Substitutions in a minibinder against a CIA30 family protein

The target was a CIA30 family protein from the Bacteroidota/Chlorobiota group.

Target sequence: MNGQTVIFNFNSPSTSGEWTTINDVVMGGVSKSKFEIKSDSTATFSGNVLPDNNGGFASVRASLENEFKDYKEVVIRVKGDGNIYNLRFRTSNNFDGYSYQAKFKTEPGEWKEYTVPFSEFKPTFRGNTLSNKPKLESKNIKQIGILIADKQFGNFELTLDWIHFN

Starting binder sequence: MIEELRKQLLERLERVKDDPIEVKAARLYFDAFANGDEKAILEVEEYFHVYNFSDELIQVGREVKEMFKKAMQ

Predicted complex (target, then binder):
């Protein structure tokens, strides 16, 4: 194996990335979110998810422009709020390019490490797992994202310490 | 011209899938491209990826994106 590589640790601009929030506002939703890099070298994805006007999600994404070697797994260290979050990877920018998704359930106020083998990510489109799609290979990853949805309404907060590939 | 294409596309979707939410999504996607509004494009696409919309809407969305890509060549 190629060992570990730091994807984000939020210690400097070069290890923090450029994250863009994507919410439900275009269709009239009223959910809000923000992504803030903090002075303690963490980043916080926070906001309020509301069902109004066909809404009900908040997401944030960052492009990964470096070519990666083939790694086995992603590891994230986060402090959550009890919500279930979706860790997502995309390997294509096509319109109907699906996301490789894995859910992780957080514990309120606890720092936890979540390890997910890339082989266990599920190709997902329109909220459904697709069949007959390639396994996720880290060398092909173009985008990382985090989504909160699934009728988890109210204030949310997910603080990230770091994201590594192993 | 572009308005006629927009009208035909939306009428086709409405005829096959009479769902006001899906017609709205198609309209907003078309208009986001027509106005060059990249944030709106991304936001509508996120809806397509998160909610279980019909095959008909997805096909319309694909056609909209391809139409504007060709117009830029």
């Amino acid at each position: 194996m190629n060992g570990q590589t730091v994807i984000f640790n939020f210690n400097s601009p070069s290890t923090s990335g450029e994250w863009t929030t994507i919410n439900d506002v275009v269709m009239g939703g009223v959910s809000k979110s923000k992504f803030e890099i903090k002075s303690d070298s963490t980043a916080t994805f926070s906001g309020n998810v509301l069902p109004d006007n066909n809404g009900g999600f908040a997401s944030v994404r960052a492009s990964l422009e470096n070519e990666f070697k083939d790694y086995k797994e992603v590891v994230i260290r986060v402090k959550g709020d009890g919500n279930i979050y979706n860790l997502r990877f995309r390997t294509s920018n096509n319109f109907d390019g699906y996301s490789y998704q894995a859910k992780f359930k957080t514990e309120p106020g606890e720092w936890k490490e979540y390890t997910v083998p890339f082989s266990e990510f599920k190709p997902t489109f329109r909220g459904n797992t697709l069949s007959n799609k390639p396994k996720l290979e880290s060398k092909n990853i173009k985008q990382i994202g985090i989504l909160i949805a699934d009728k988890q309404f109210g204030n949310f907060e997910l603080t990230l310490d770091w994201i590594h590939f192993n | 011209m572009i308005e006629e294409l927009r009208k035909q596309l939306l009428e086709r979707l409405e005829r096959v899938k009479d769902d006001p939410i899906e017609v709205k999504a198609a309209r907003l996607y078309f208009d986001a491209f027509a106005n060059g509004d990249e944030k709106a494009i991304l936001e509508v696409e996120e809806y397509f990826h998160v909610y279980n919309f019909s095959d008909e809407l997805i096909q319309v969305g694909r056609e909209v994106k391809e139409m504007f890509k060709k117009a830029m060549q």

All structures and binding outcomes here were computed, with no affinity measurements behind them.

The first candidate, Tyr47Glu with Tyr51Asn, was a poorer predicted binder than the start. Both tyrosines had rested on target Phe57 and hydrogen-bonded to the target backbone. Smaller polar side chains may have covered that surface less well, but no reliable complex emerged to show it.

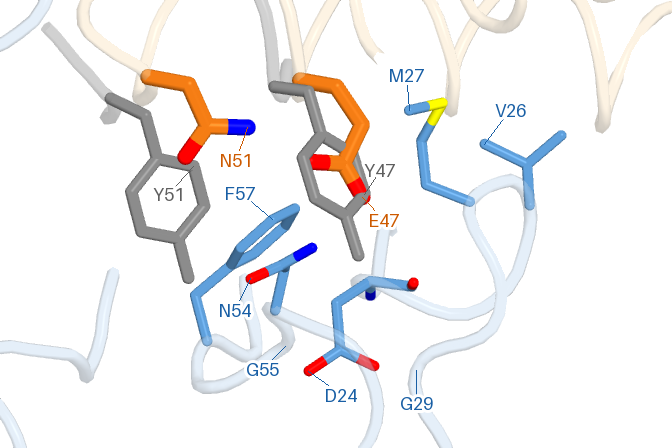
Tyr47Glu and Tyr51Asn near target Asp24, Met27 and Phe57, with old side chains gray, new ones orange and target residues blue. In every panel, a dashed line is a polar contact in that particular model; the text goes by what most predictions agree on, which may be fewer bonds.

Val50Asp, Asp55Tyr and Ile58Phe together were disfavored by the calculation, so the starting design stayed. Val50 had touched target Leu147, while Asp55 and Ile58 had met target Arg126 through a salt bridge and packing, respectively. The new binding geometry was uncertain, though placing a charge beside leucine and removing an ion pair were plausible costs.

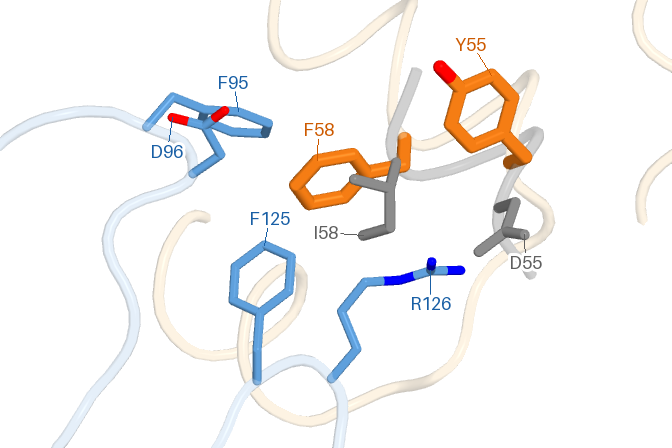
Ile58Phe and Asp55Tyr near target Phe125 and Arg126.

Lys39Gln with His49Gln was predicted to be helpful and became the best design so far. Gln39 kept a hydrogen bond to the backbone of target Thr21. Gln49 preserved histidine's contacts and added hydrogen bonds to target Ser99 and the backbone of target Gly97. Its flexible amide, both donor and acceptor, probably suited these polar partners, although neither substitution was tested alone.

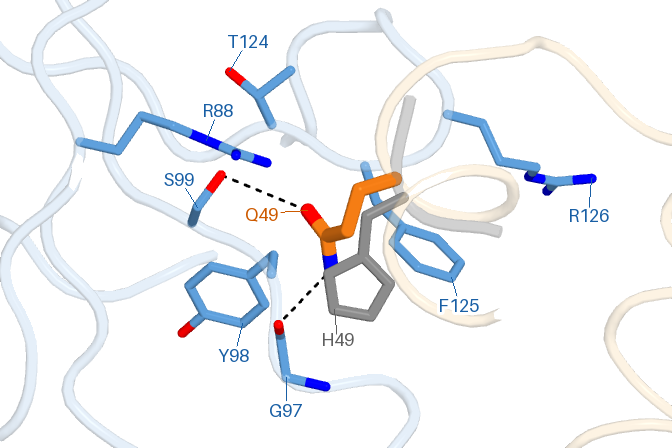
His49Gln near target Gly97, Ser99 and Phe125.

For Glu45Asp with Phe48His, the predicted effect was negative. Asp45 gained salt bridges to target Arg61 and Arg90, while position 48 traded target Phe95 for Phe125. Binder residues 48 and 49 both lost backbone hydrogen bonds to target Arg126, which may have outweighed the new ion pairs.

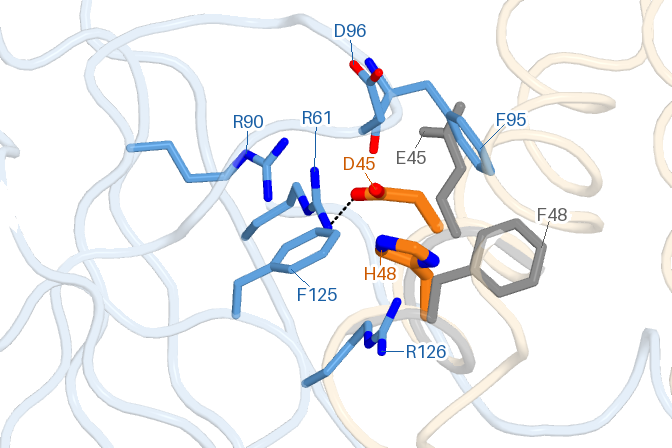
Phe48His and Glu45Asp near target Arg61, Arg90 and Phe95.

Glu46Tyr with Tyr51Ile gave a far poorer predicted binder that could not be placed confidently. Glu46 had hydrogen-bonded to target Ser59 and paired with target Arg61 and Arg88, a site that a tyrosine ring might crowd. Isoleucine also lacked the hydroxyl with which Tyr51 had reached the backbone of target Gly55.

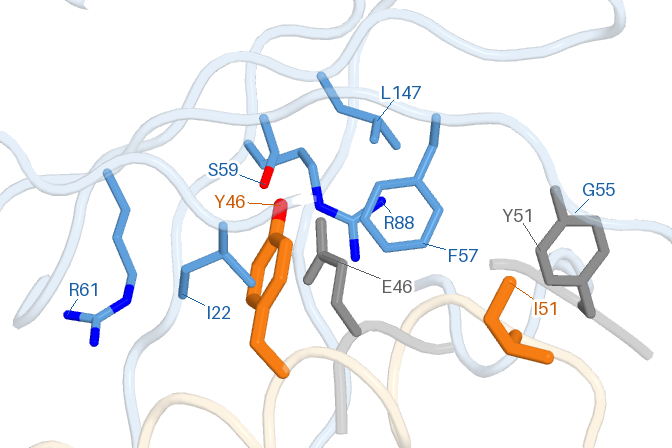
Glu46Tyr and Tyr51Ile near target Gly55, Phe57 and Ser59.

The calculation strongly disfavored nothing about the fold by itself that could be read here, so the next pair is judged by its interface alone.

Leu42Asn with Phe53Glu was predicted to be very harmful, leaving no dependable bound structure. Leu42 had lain against target Ile22, a nonpolar contact that asparagine would likely make poorly. Phe53 had bonded to target Arg126 only through its backbone, so its contacts did not explain any side-chain preference.

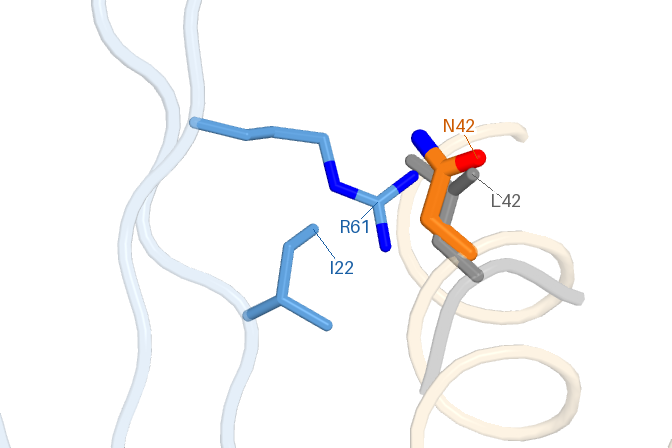
Leu42Asn near target Ile22 and Arg61.

Ser54Thr with Lys65Ile was predicted to be harmless but brought no gain and was not kept. Thr54 retained the backbone hydrogen bond to target Arg126, and Ile65 leaned on target Phe95 as lysine had. Neither contact seemed to need the original side chain.

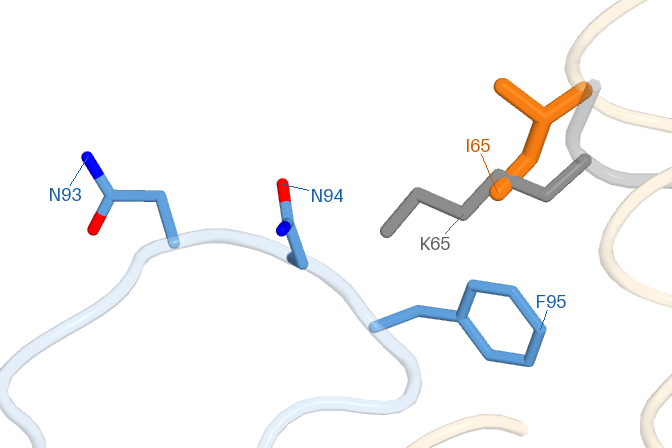
Lys65Ile near target Asn94 and Phe95.

Glu43Gly, Tyr47Asp and Asn52Gly left predicted binding about unchanged and were not carried forward. The glycines gave up hydrogen bonds to target Val25, Val26 and Asn128. Asp47 sat near the like charge of target Asp24 but bonded to the backbone of target Val25, Val26 and Met27, perhaps replacing Glu43's hold on that loop.

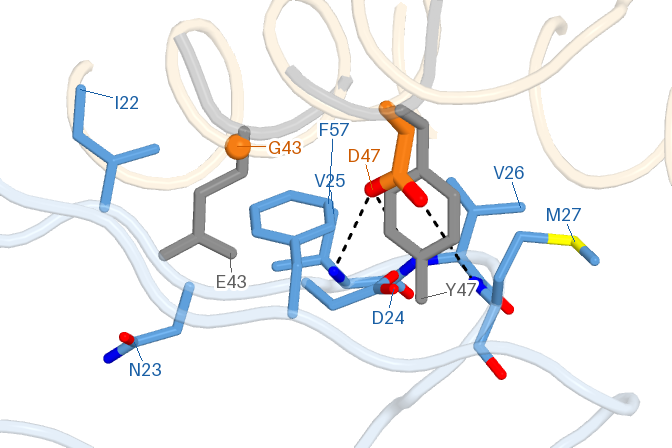
Tyr47Asp and Glu43Gly near target Asp24, Val25, Val26 and Met27.

Glu46Gln with Gly61Ala was favored by the calculation and became the best design so far. Gln46 lost the salt bridges but still touched target Ile22 and Phe57 and bonded to target Ser59, so a negative charge appeared unnecessary there. Ala61 packed against target Phe95, which glycine had only grazed, and binder Gln49 gained hydrogen bonds to target Arg88 and the Phe95 backbone. Either substitution could have supplied the benefit.

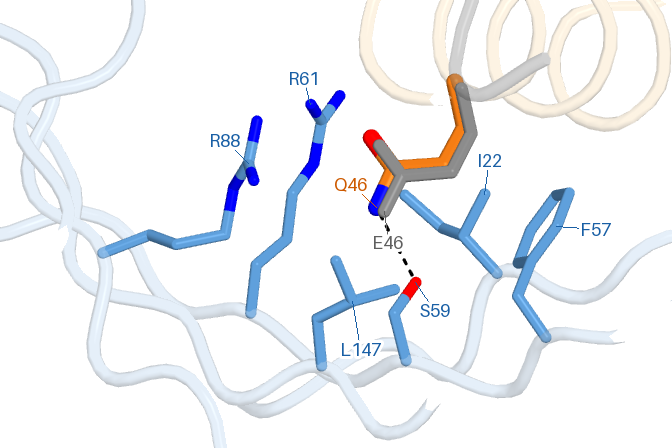
Glu46Gln near target Ser59, Arg61 and Arg88.

With Glu43Thr and Asp55Thr, the predicted effect was strongly negative, and the binder's placement was unresolved. Glu43 had held the backbone of target Val25 and Val26, and Asp55 had paired with target Arg126. Glycine had been tolerated at position 43, which pointed toward the lost salt bridge, although that earlier candidate had Asp47 as a possible substitute.

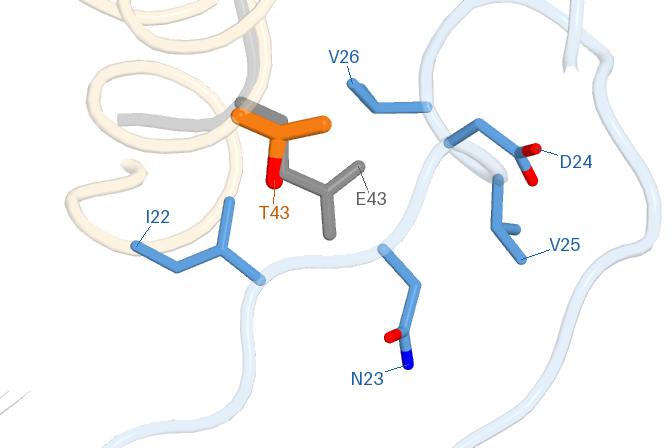
Glu43Thr near target Ile22, Val25 and Val26.

Val50Phe with Ala61Thr was strongly disfavored. Phe50 reached target Phe57 as well as Leu147, and Thr61 stayed on target Phe95. However, binder Gln49 and Asn52 lost hydrogen bonds to target Phe95 and Asn128, respectively, suggesting that the added bulk displaced neighboring residues.

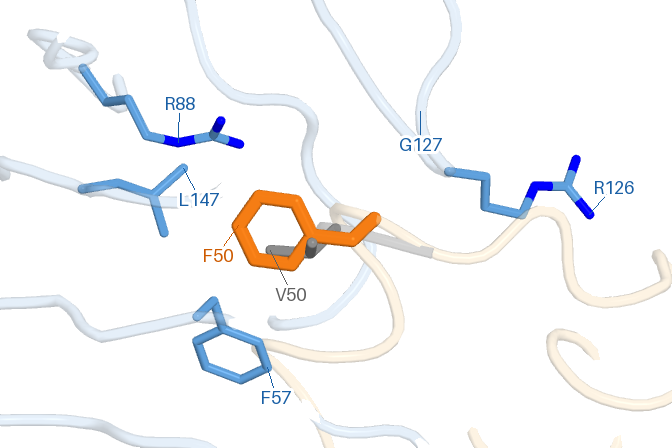
Val50Phe near target Phe57 and Leu147.

Phe48Gly, Gln49Leu and Phe53Glu produced a much poorer predicted binder. Gly48 made no lasting contact, and Glu53 only brushed target Arg126. Leu49 rested on target Phe95, Gly97 and Tyr98 but lost all of glutamine's hydrogen bonds, for which nonpolar packing was probably a weak replacement.

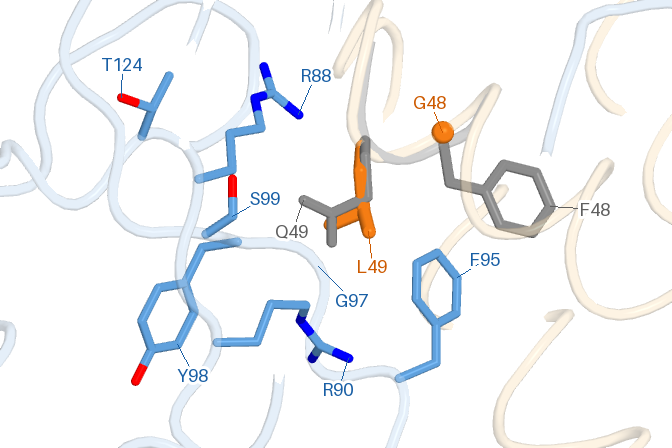
Gln49Leu and Phe48Gly near target Phe95, Gly97 and Ser99.

Ile21Ser, Leu28Arg and Tyr47Gln were predicted to be very harmful, with no trustworthy complex. Ile21 had touched target Asn54, while Leu28 and Tyr47 had packed against target Met27. Since Tyr47 had been replaced once without penalty, losing the two aliphatic side chains was a plausible, unproven cause.

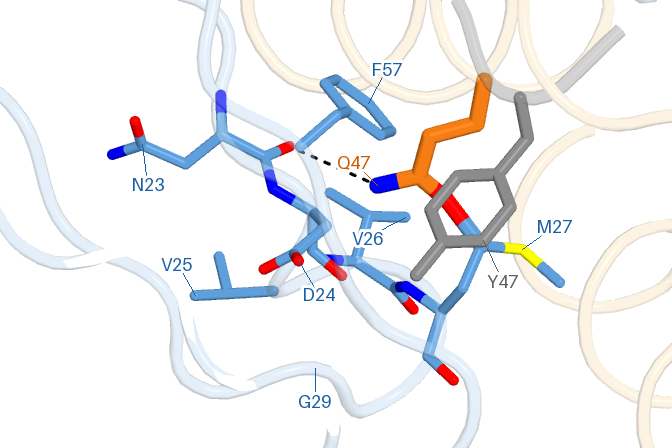
Tyr47Gln near target Asp24, Met27 and Phe57.

Leu42Asp, Gln49Ser and Arg62Glu had a large negative predicted effect. Asp42 exchanged packing on target Ile22 for a salt bridge to target Arg61. The short Ser49 kept only the bond to target Arg88, and Glu62 lost target Phe95 and Asp96, perhaps repelled by the latter. One new ion pair apparently could not offset these losses.

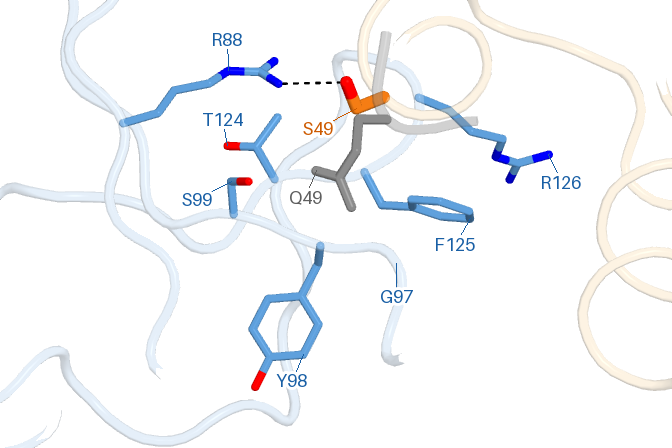
Gln49Ser near target Arg88, Gly97 and Ser99.

Gln46Met with Ile58Lys was heavily disfavored, and no convincing binding mode was found. Methionine lacked the amide that had bonded to target Ser59. Lysine brought a positive charge to where Ile58 had lain against target Phe125 and Arg126, so repulsion may have contributed.

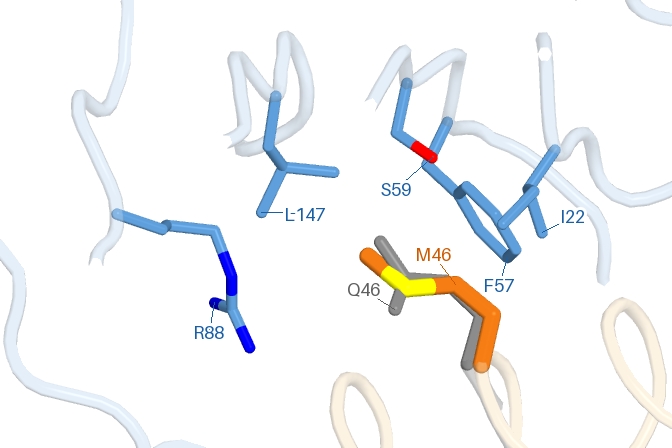
Gln46Met near target Ile22, Phe57 and Ser59.

Tyr47Ala, Glu56Ala and Gln59Glu gave a better predicted binder and were kept. Ala47 touched only target Val26, while binder Ile21 gained packing on target Met27 and binder Lys24 moved its hydrogen bond from target Met27 to Val26. Removing the ring may have let this loop settle differently. Binder positions 56 and 59 had no persistent target contact before or after, so contacts could not explain any part they played.

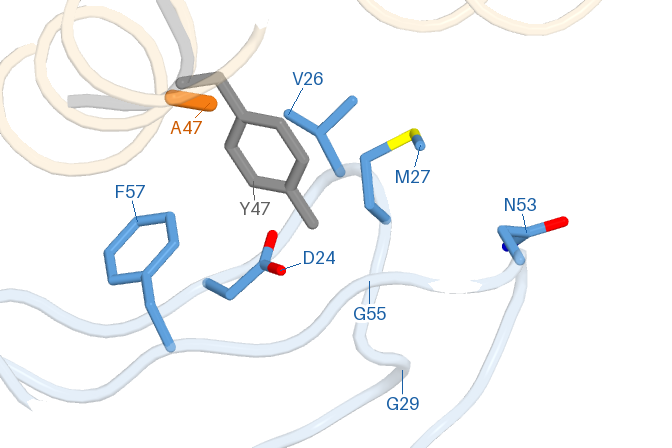
Tyr47Ala near target Val26, Met27 and Phe57.

That candidate was the best overall, a far better predicted binder than the start, with a confidently modelled interface. It carried Lys39Gln, Glu46Gln, Tyr47Ala, His49Gln, Glu56Ala, Gln59Glu and Gly61Ala.

Final binder sequence: MIEELRKQLLERLERVKDDPIEVKAARLYFDAFANGDEQAILEVEQAFQVYNFSDALIEVAREVKEMFKKAMQ

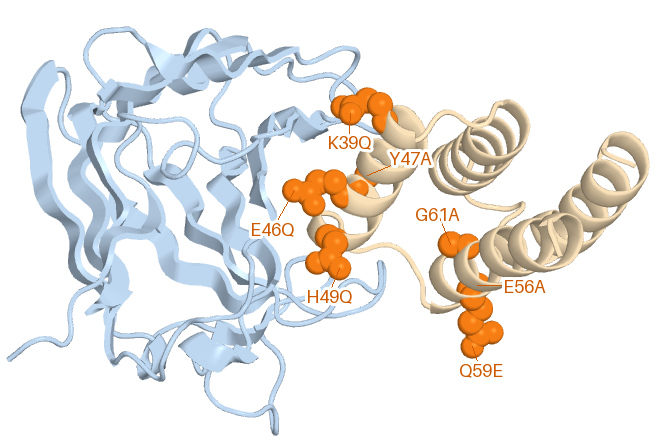
The final complex, with the target pale blue, the binder pale orange and side chains that differ from the start as orange spheres.

The predictions favored glutamine at binder positions 46 and 49, hydrogen-bonding to target Ser59 and Ser99, and a binder backbone paired with target Arg126 and Gly127. Around these, they favored modest nonpolar side chains: Leu42 on target Ile22, Ala47 on target Val26, Val50 on target Leu147, Ile58 on target Arg126 and Ala61 on target Phe95. The favored designs also kept Tyr51 against target Phe57, and salt bridges from Asp55 and Arg62 to target Arg126 and Asp96. Binder positions 54 and 65 tolerated change.

Because substitutions always came in groups, each preference remained an inference. On that evidence, the predictions favored avoiding tyrosine or methionine at binder position 46, leucine or serine at 49, charge or bulk at 50, polar replacements for Leu42, and the loss of Phe48, Tyr51 or either of those salt bridges.